# Mutations in a minibinder against a Crp/Fnr family regulator

The target was a putative bacterial transcriptional regulator of the Crp/Fnr family.

Target sequence: MTATIEIFKYEKNVAEFAAGAAVFSLGDAGDLMYVIQSGEVEVSVNGRVIDTLGPGGVFGEMALIDHAPRTATVTAKTDCRLVPIDEPRFLNHVHRTPFFALQVMRIMNERLRRRMSDAG

Starting binder sequence: GPYDSMTRAERRAKQREYMAEAAALLAENERDSDKNLGLAYQIQAVSEATGGDSKDPETQALMSEFLEIYRKFRRNVGRIFQLLEMHAEAA

Computed backbone of the complex, before any changes:
């Protein structure tokens, strides 16, 4: 993910979250994914922390699919600066950094595979 | 709902049908992700060869193919969510 982190390093359009604040909760509606510019977040499902993500990390990517509810709770572990990305902005990054879009596609596949395994 | 008049065996047959379609779509998306990996490398190589000229015809053709695959990928993800909901409803 070498080049992708650099394109958001100086991004000014950021959402700031204080340590302990929820970015979103399991089951919420939402249409934004996020890239972490600074800080760390914890990803949890039903109170169990399943991942910790730092700068350059991506979460909330299922929101790029209409009406997809949040599949996890994401909480700021530290003070965070997060770059919000809607679908039009995501498509713009495909034009500029195709490896970023590929990473998002792969994250979606892995997370869908888990959900299908859990259902079956 | 639509499953209330079905026997338990009929509902399970629907669940298997939905999961089979979802699995096929996920497999298709995994293959398309591999194809887009190849396209991403080709886009990078052409960009390096052309000095990052975004108007280069080969770059534009590769990007168009990448985006077409991404849009299909996204439609498939939406259908998989639909199938998982139908699977749960048929339980």
């Amino acid at each position: 993910m070498t080049a992708t982190i650099e394109i958001f390093k100086y991004e000014k359009n950021v959402a700031e979250f204080a340590a302990g604040a929820a970015v979103f909760s399991l089951g919420d509606a939402g249409d934004l994914m996020y890239v972490i510019q600074s800080g760390e977040v914890e990803v949890s499902v039903n109170g169990r922390v399943i991942d910790t993500l730092g700068p350059g990390g991506v979460f909330g990517e299922m929101a790029l699919i209409d009406h997809a509810p949040r599949t996890a709770t994401v909480t700021a572990k530290t003070d965070c600066r997060l770059v919000p990305i809607d679908e039009p902005r995501f498509l713009n990054h495909v034009h500029r950094t195709p490896f970023f879009a590929l990473q998002v596609m792969r994250i979606m596949n892995e997370r869908l595979r888990r959900r299908m395994s859990d259902a079956g | 709902g639509p499953y209330d008049s079905m026997t338990r065996a009929e509902r399970r047959a629907k669940q298997r049908e939905y999961m089979a379609e979802a699995a096929a779509l996920l497999a298709e998306n995994e293959r398309d992700s591999d194809k887009n990996l190849g396209l991403a490398y080709q886009i990078q190589a052409v960009s390096e060869a052309t000095g990052g000229d975004s108007k280069d015809p080969e770059t534009q053709a590769l990007m168009s193919e990448f985006l077409e695959i991404y849009r299909k990928f996204r439609r498939n993800v939406g259908r998989i969510f639909q199938l998982l909901e139908m699977h749960a409803e048929a339980a």

All structures and binding effects described here, however plausible, were computed rather than measured.

## Y70->L

Y70, in the binder's second helix, lay against target F90, L91 and M105. For Y70->L, predicted binding was steady, so the starting sequence remained the parent, the best design so far and the basis for further mutation. Leucine kept target F90 and M105, and binder I43 gained target H95. A smaller hydrophobic side chain apparently sufficed here.

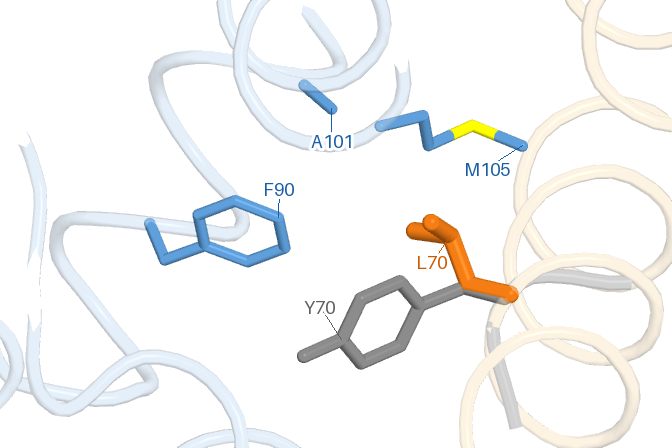
Y70->L near target F90, A101 and M105, with the parent overlaid on the new pose (old side chain gray, new orange, target residues blue). In every panel, a dashed line is a polar contact in that particular model; a bond that most other predictions lack is treated as absent in the text.

## A23->V/Y41->M/Y70->I

In the binder's first helix, A23 grazed target M116 and Y41 rested on target F99, while Y70 in the second met target F90, L91 and M105. Relative to the parent, A23->V/Y41->M/Y70->I neither raised nor lowered predicted affinity. Valine settled against M116 and methionine kept F99, but isoleucine made only glancing contacts, and binder I43 lost target P98. Small gains and losses may have cancelled.

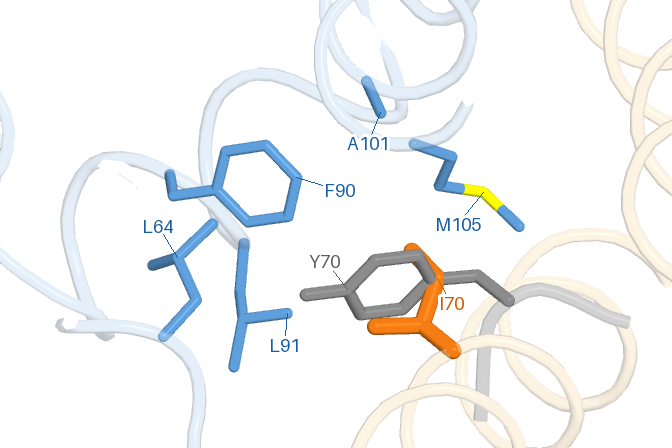
Y70->I with target L64, F90, L91, A101 and M105.

## G78->F

G78, in the binder's second helix, scarcely reached target I65. With G78->F, the binder was predicted to grip the target about as well as before. Both the new ring and binder V77 met target M62, but this extra hydrophobic contact seemed to count for little.

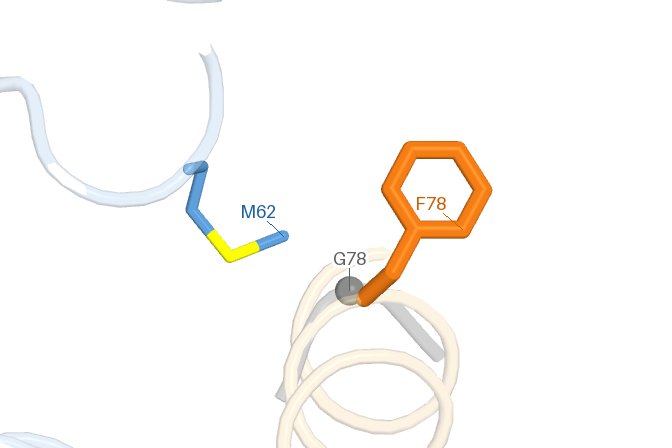
G78->F beside target M62, with the parent overlaid on the new pose.

## L37->Q

L37, in the binder's first helix, leaned on target L102. The model estimated that L37->Q did not appreciably change binding. Glutamine stayed against L102 and formed a hydrogen bond to target R106, which may have compensated for its less hydrophobic surface.

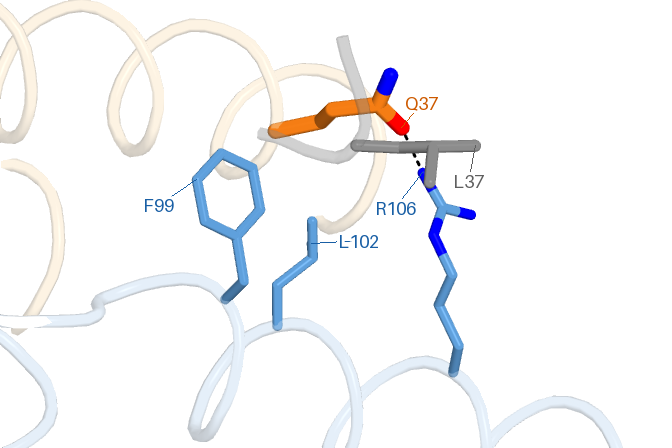
L37->Q with target F99, L102 and R106.

## Q44->M/F66->Y/I80->D

Binder Q44 touched target F99 from the first helix. From the second, F66 sat among target V94, P98 and A101, and I80 met target L112. For Q44->M/F66->Y/I80->D, predicted binding was far lower. The binder could not be placed reliably, leaving no contacts to interpret. A hydroxyl or a charge on these nonpolar surfaces could be costly, but no single mutation could be blamed.

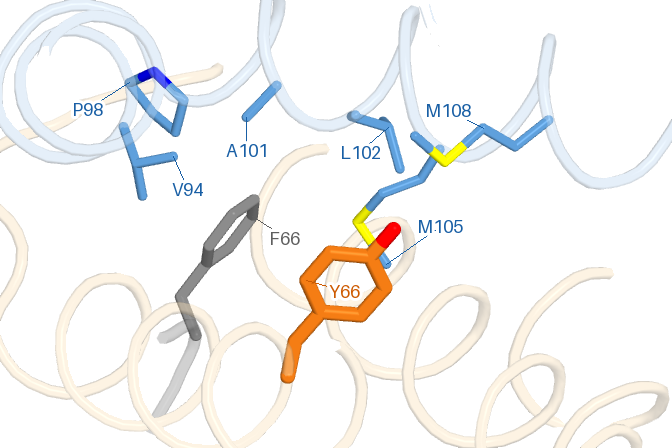
F66->Y, overlaid on the parent's pose, with target V94, P98, A101, L102, M105 and M108.

## Y41->K

The parent, still the starting sequence, held its Y41 against target F99. Y41->K left the expected affinity about where it had been. Lysine only brushed F99, suggesting that the pairing of the two aromatic rings contributed little.

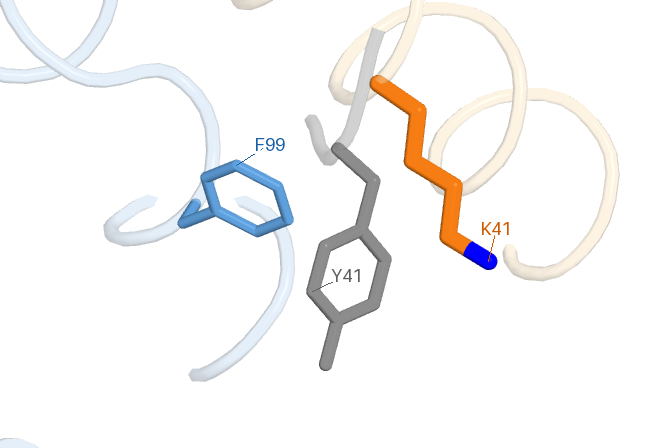
Y41->K beside target F99.

## Y41->D

Y41->D put a short acidic side chain in place of the same ring on target F99. With it, the binder's modelled grip was about the same. Aspartate made no lasting target contact, while binder V77 gained target M62 and binder I43 lost target P98. Tolerance of either charge suggested a position on the exposed rim of the interface.

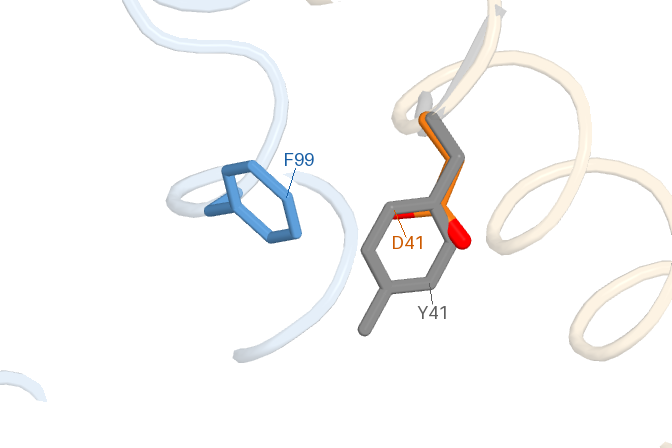
Y41->D near target F99, with the parent overlaid on the new pose.

## R74->L

R74, in the binder's second helix, formed a hydrogen bond to the backbone of target L64 and a salt bridge with target E87. The model estimated that R74->L boosted binding, and this design became the parent.

Leucine nestled against target E61, M62 and I65. Elsewhere, binder M19 reached target A119 and binder E85 formed a salt bridge with target R48. Polar bonds must repay the cost of shedding water, so covering the nonpolar M62 and I65 may have been worth more than the arginine's bonds.

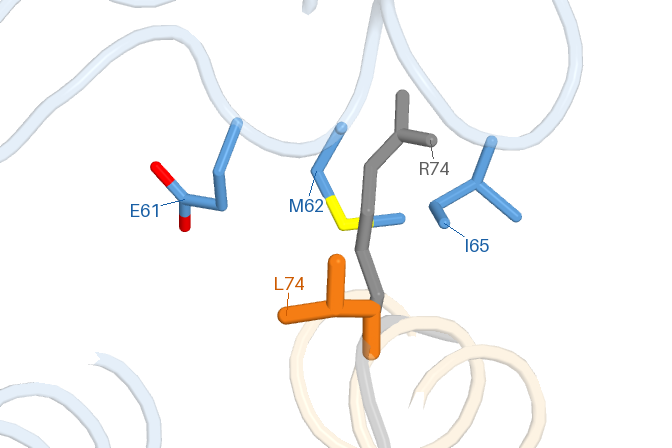
R74->L with target E61, M62 and I65, the previous binder overlaid on the new pose.

## S54->D

S54, in a loop of the binder, touched target H95. For S54->D, computed binding held steady, and the mutation was not kept. Aspartate touched the same histidine without forming a salt bridge, so its charge apparently added little.

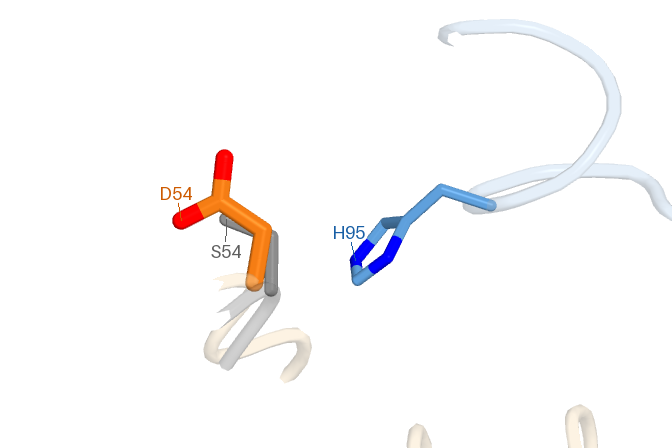
S54->D beside target H95.

## N36->Y

N36, in the binder's first helix, contacted target M105. Relative to the parent, N36->Y raised predicted affinity and was carried forward with R74->L.

Tyrosine spread across target P98, A101, L102 and M105 and formed a hydrogen bond to the P98 backbone. Its neighbours adjusted: binder S33 gave up a hydrogen bond to target N109, and binder L37 moved from target L102 to F99. A broad ring with a polar tip probably suited this nonpolar patch and its available backbone carbonyl.

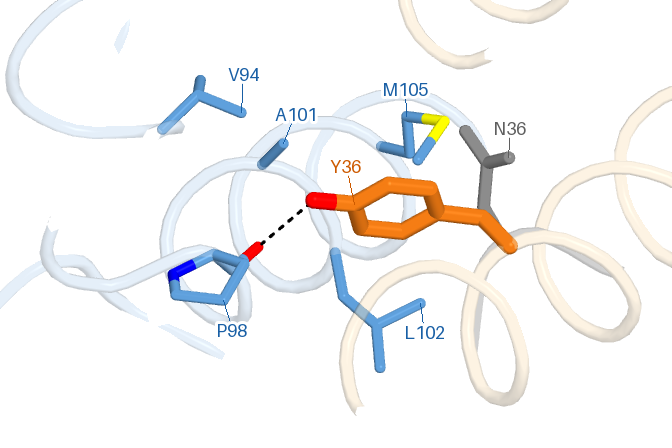
N36->Y with target V94, P98, A101, L102 and M105.

## R71->F

R71, in the binder's second helix, lay along target I65. With R71->F, the binder was predicted to grip the target less well, and the parent stood. Phenylalanine met I65 and found no further partner. Binder L26 and F81 gained target L112, binder S33 regained its bond to target N109, and binder V77 lost target M108. These shifts did not clearly explain the decline.

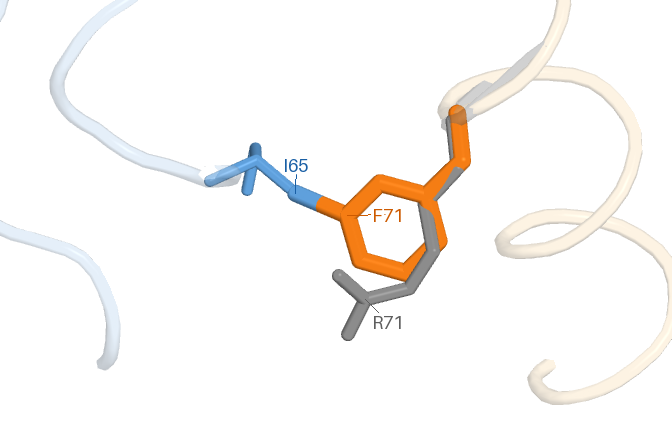
R71->F beside target I65.

## F73->Q

F73, in the binder's second helix, spanned target M105, M108 and N109. By the model's estimate, F73->Q diminished binding. Glutamine retained only M105, and binder Y36 no longer packed against target P98. Methionines pair well with aromatic rings, and a flexible polar amide was probably a poor substitute.

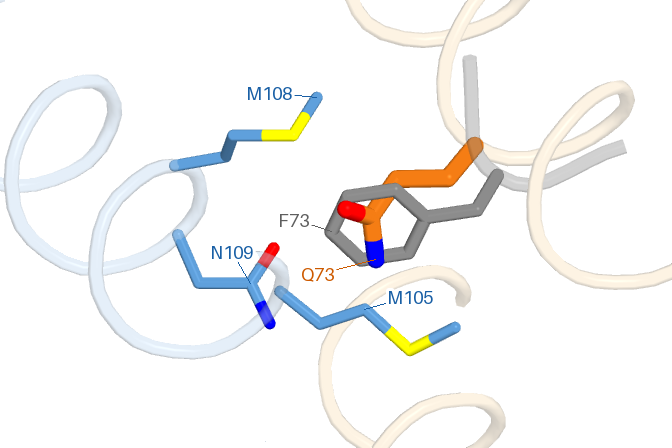
F73->Q with target M105, M108 and N109.

## E30->N/A40->G/M63->I

In the binder's first helix, E30 touched target N109 and formed a salt bridge with target R113, while A40 met target P98 and F99. In the second, M63 reached target L91, V94 and H95. For E30->N/A40->G/M63->I, predicted binding was lower.

Asparagine made a hydrogen bond to N109 but lost the salt bridge, glycine merely skimmed P98, and isoleucine kept only H95. Although binder L37 regained target L102, every mutated site had given up contact, and any of them could have caused the drop.

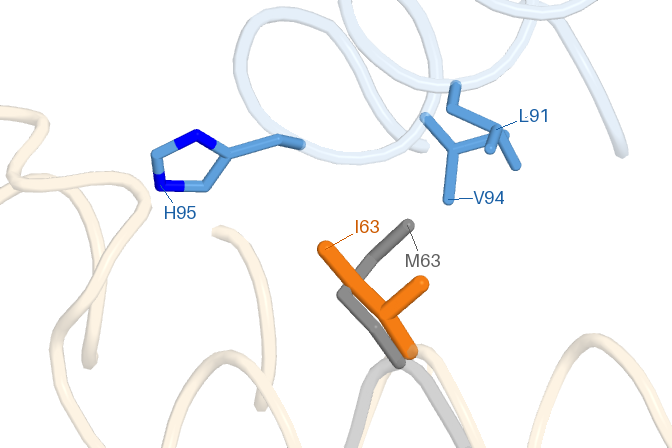
M63->I with target L91, V94 and H95.

## S33->F

S33, in the binder's first helix, rested on target M105 in this parent. S33->F lowered the expected affinity and was not retained. The ring reached target L102, M105 and R106, but binder L26 lost target M116 and binder E30 lost target N109. The added bulk may have eased that stretch of helix away from the target.

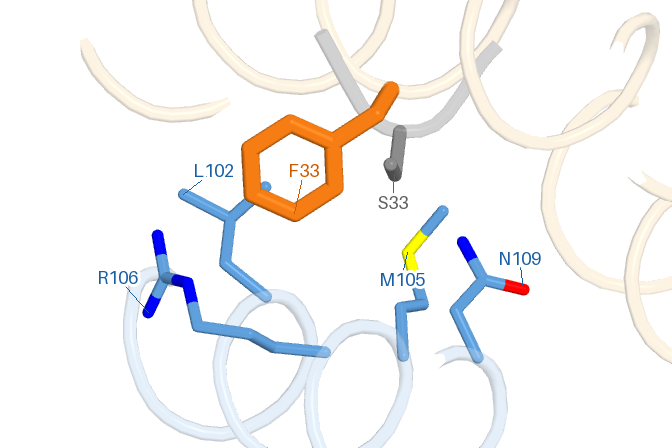
S33->F with target L102, M105, R106 and N109.

## Y36->N/Y70->L/R71->F

Binder Y36 covered target P98, A101, L102 and M105 and bonded to the P98 backbone. Binder Y70 met target I65, F90 and M105, and binder R71 also touched I65. With Y36->N/Y70->L/R71->F, the binder was predicted to grip the target better, and it became the parent.

The restored asparagine touched only M105, leucine fitted against target F90, A101 and M105, and phenylalanine now reached target L91 as well as I65. Among other shifts, binder S33 recovered its hydrogen bond to target N109.

Separately, in earlier parents, Y70->L had been neutral, R71->F had been unfavorable, and tyrosine had outperformed asparagine at position 36. The mutations therefore seemed to depend on their surroundings. A smaller residue at 70 may have let the ring at 71 reach L91, although no design isolated that pair.

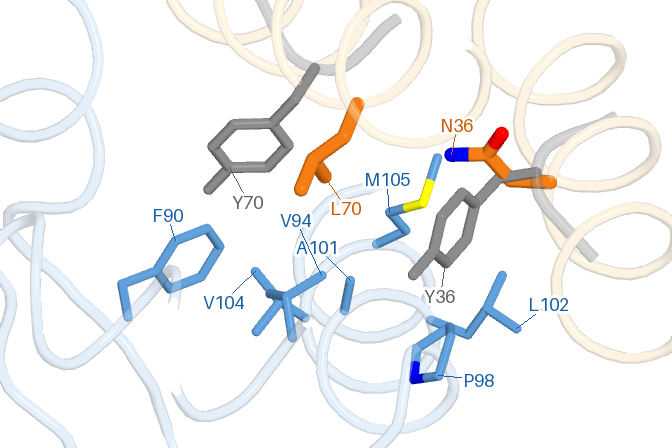
Y70->L and Y36->N with target F90, V94, P98, A101, L102, V104 and M105.

## G78->K

Binder G78 made only faint contact with target M62 in the new parent. The model estimated that G78->K left binding essentially unchanged, and glycine was kept. Lysine lay across target M62 and I65 and formed a salt bridge with target D66. As with phenylalanine here, added contacts brought no evident benefit, perhaps because the site remained largely exposed to water.

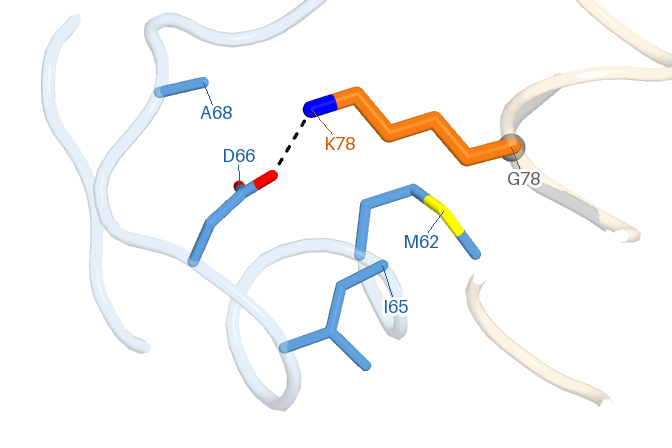
G78->K with target M62, I65, D66 and A68.

## F66->W

Binder F66 sat among target V94, P98, A101 and L102. For F66->W, predicted binding was far lower. Tryptophan touched the same residues, so the contacts alone did not account for the loss. The site may fit phenylalanine too closely to accept anything larger, which would agree with the large drop in the design containing F66->Y.

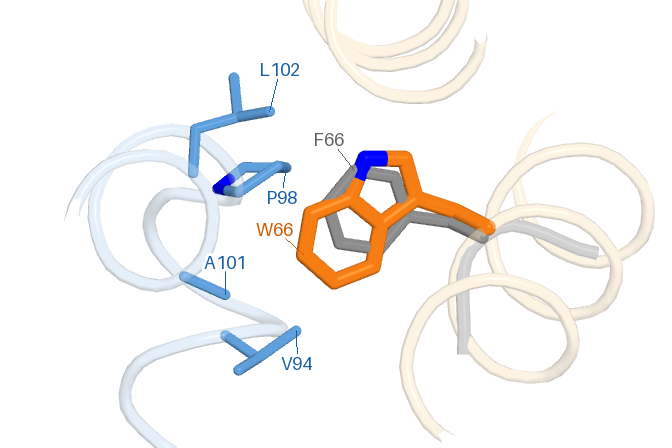
F66->W with target V94, P98, A101 and L102.

## Y70->L/R71->F/R74->L in the complex

The best design overall differed from the start by Y70->L/R71->F/R74->L, position 36 having returned to asparagine. It was predicted to bind far better than the starting binder, and its interface was modelled with confidence.

Its sequence was: GPYDSMTRAERRAKQREYMAEAAALLAENERDSDKNLGLAYQIQAVSEATGGDSKDPETQALMSEFLEILFKFLRNVGRIFQLLEMHAEAA

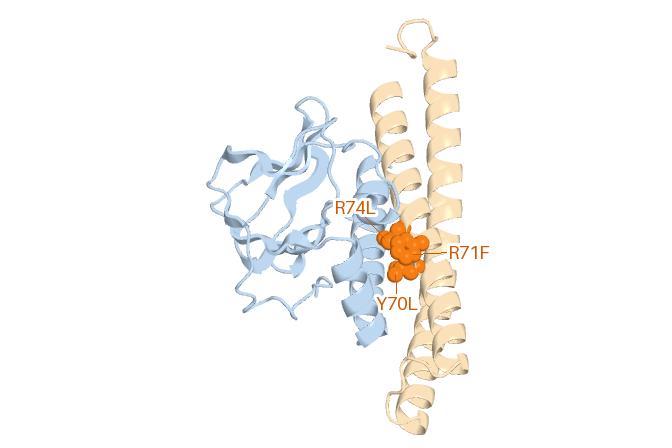
The whole complex, with the target pale blue, the binder pale orange and the side chains of Y70->L/R71->F/R74->L as orange spheres.

The predictions favored a largely hydrophobic face on the binder's second helix. Phenylalanine was preferred to tryptophan at 66, against target V94, P98, A101 and L102, and to glutamine at 73, against target M105 and M108. Leucine suited 74, beside target I65. Phenylalanine at 71 was favored only in the company of leucine at 70 and asparagine at 36. Binder V77, I80 and F81 extended this face over target L112, though none was tested alone.

On the binder's first helix, the best design kept M19, A22 and L26 against target M116, an acidic E30 opposite target R113, and a small polar S33 beside target N109. Binder positions 37, 41, 54 and 78 tolerated the mutations tried without predicted gain. The predictions argued chiefly against a larger ring at 66, and also against bulk at 33 and a polar side chain at 73. Less certainly, since these mutations came in groups, they disfavored a charge at 80 and shorter side chains at 30, 40 and 63.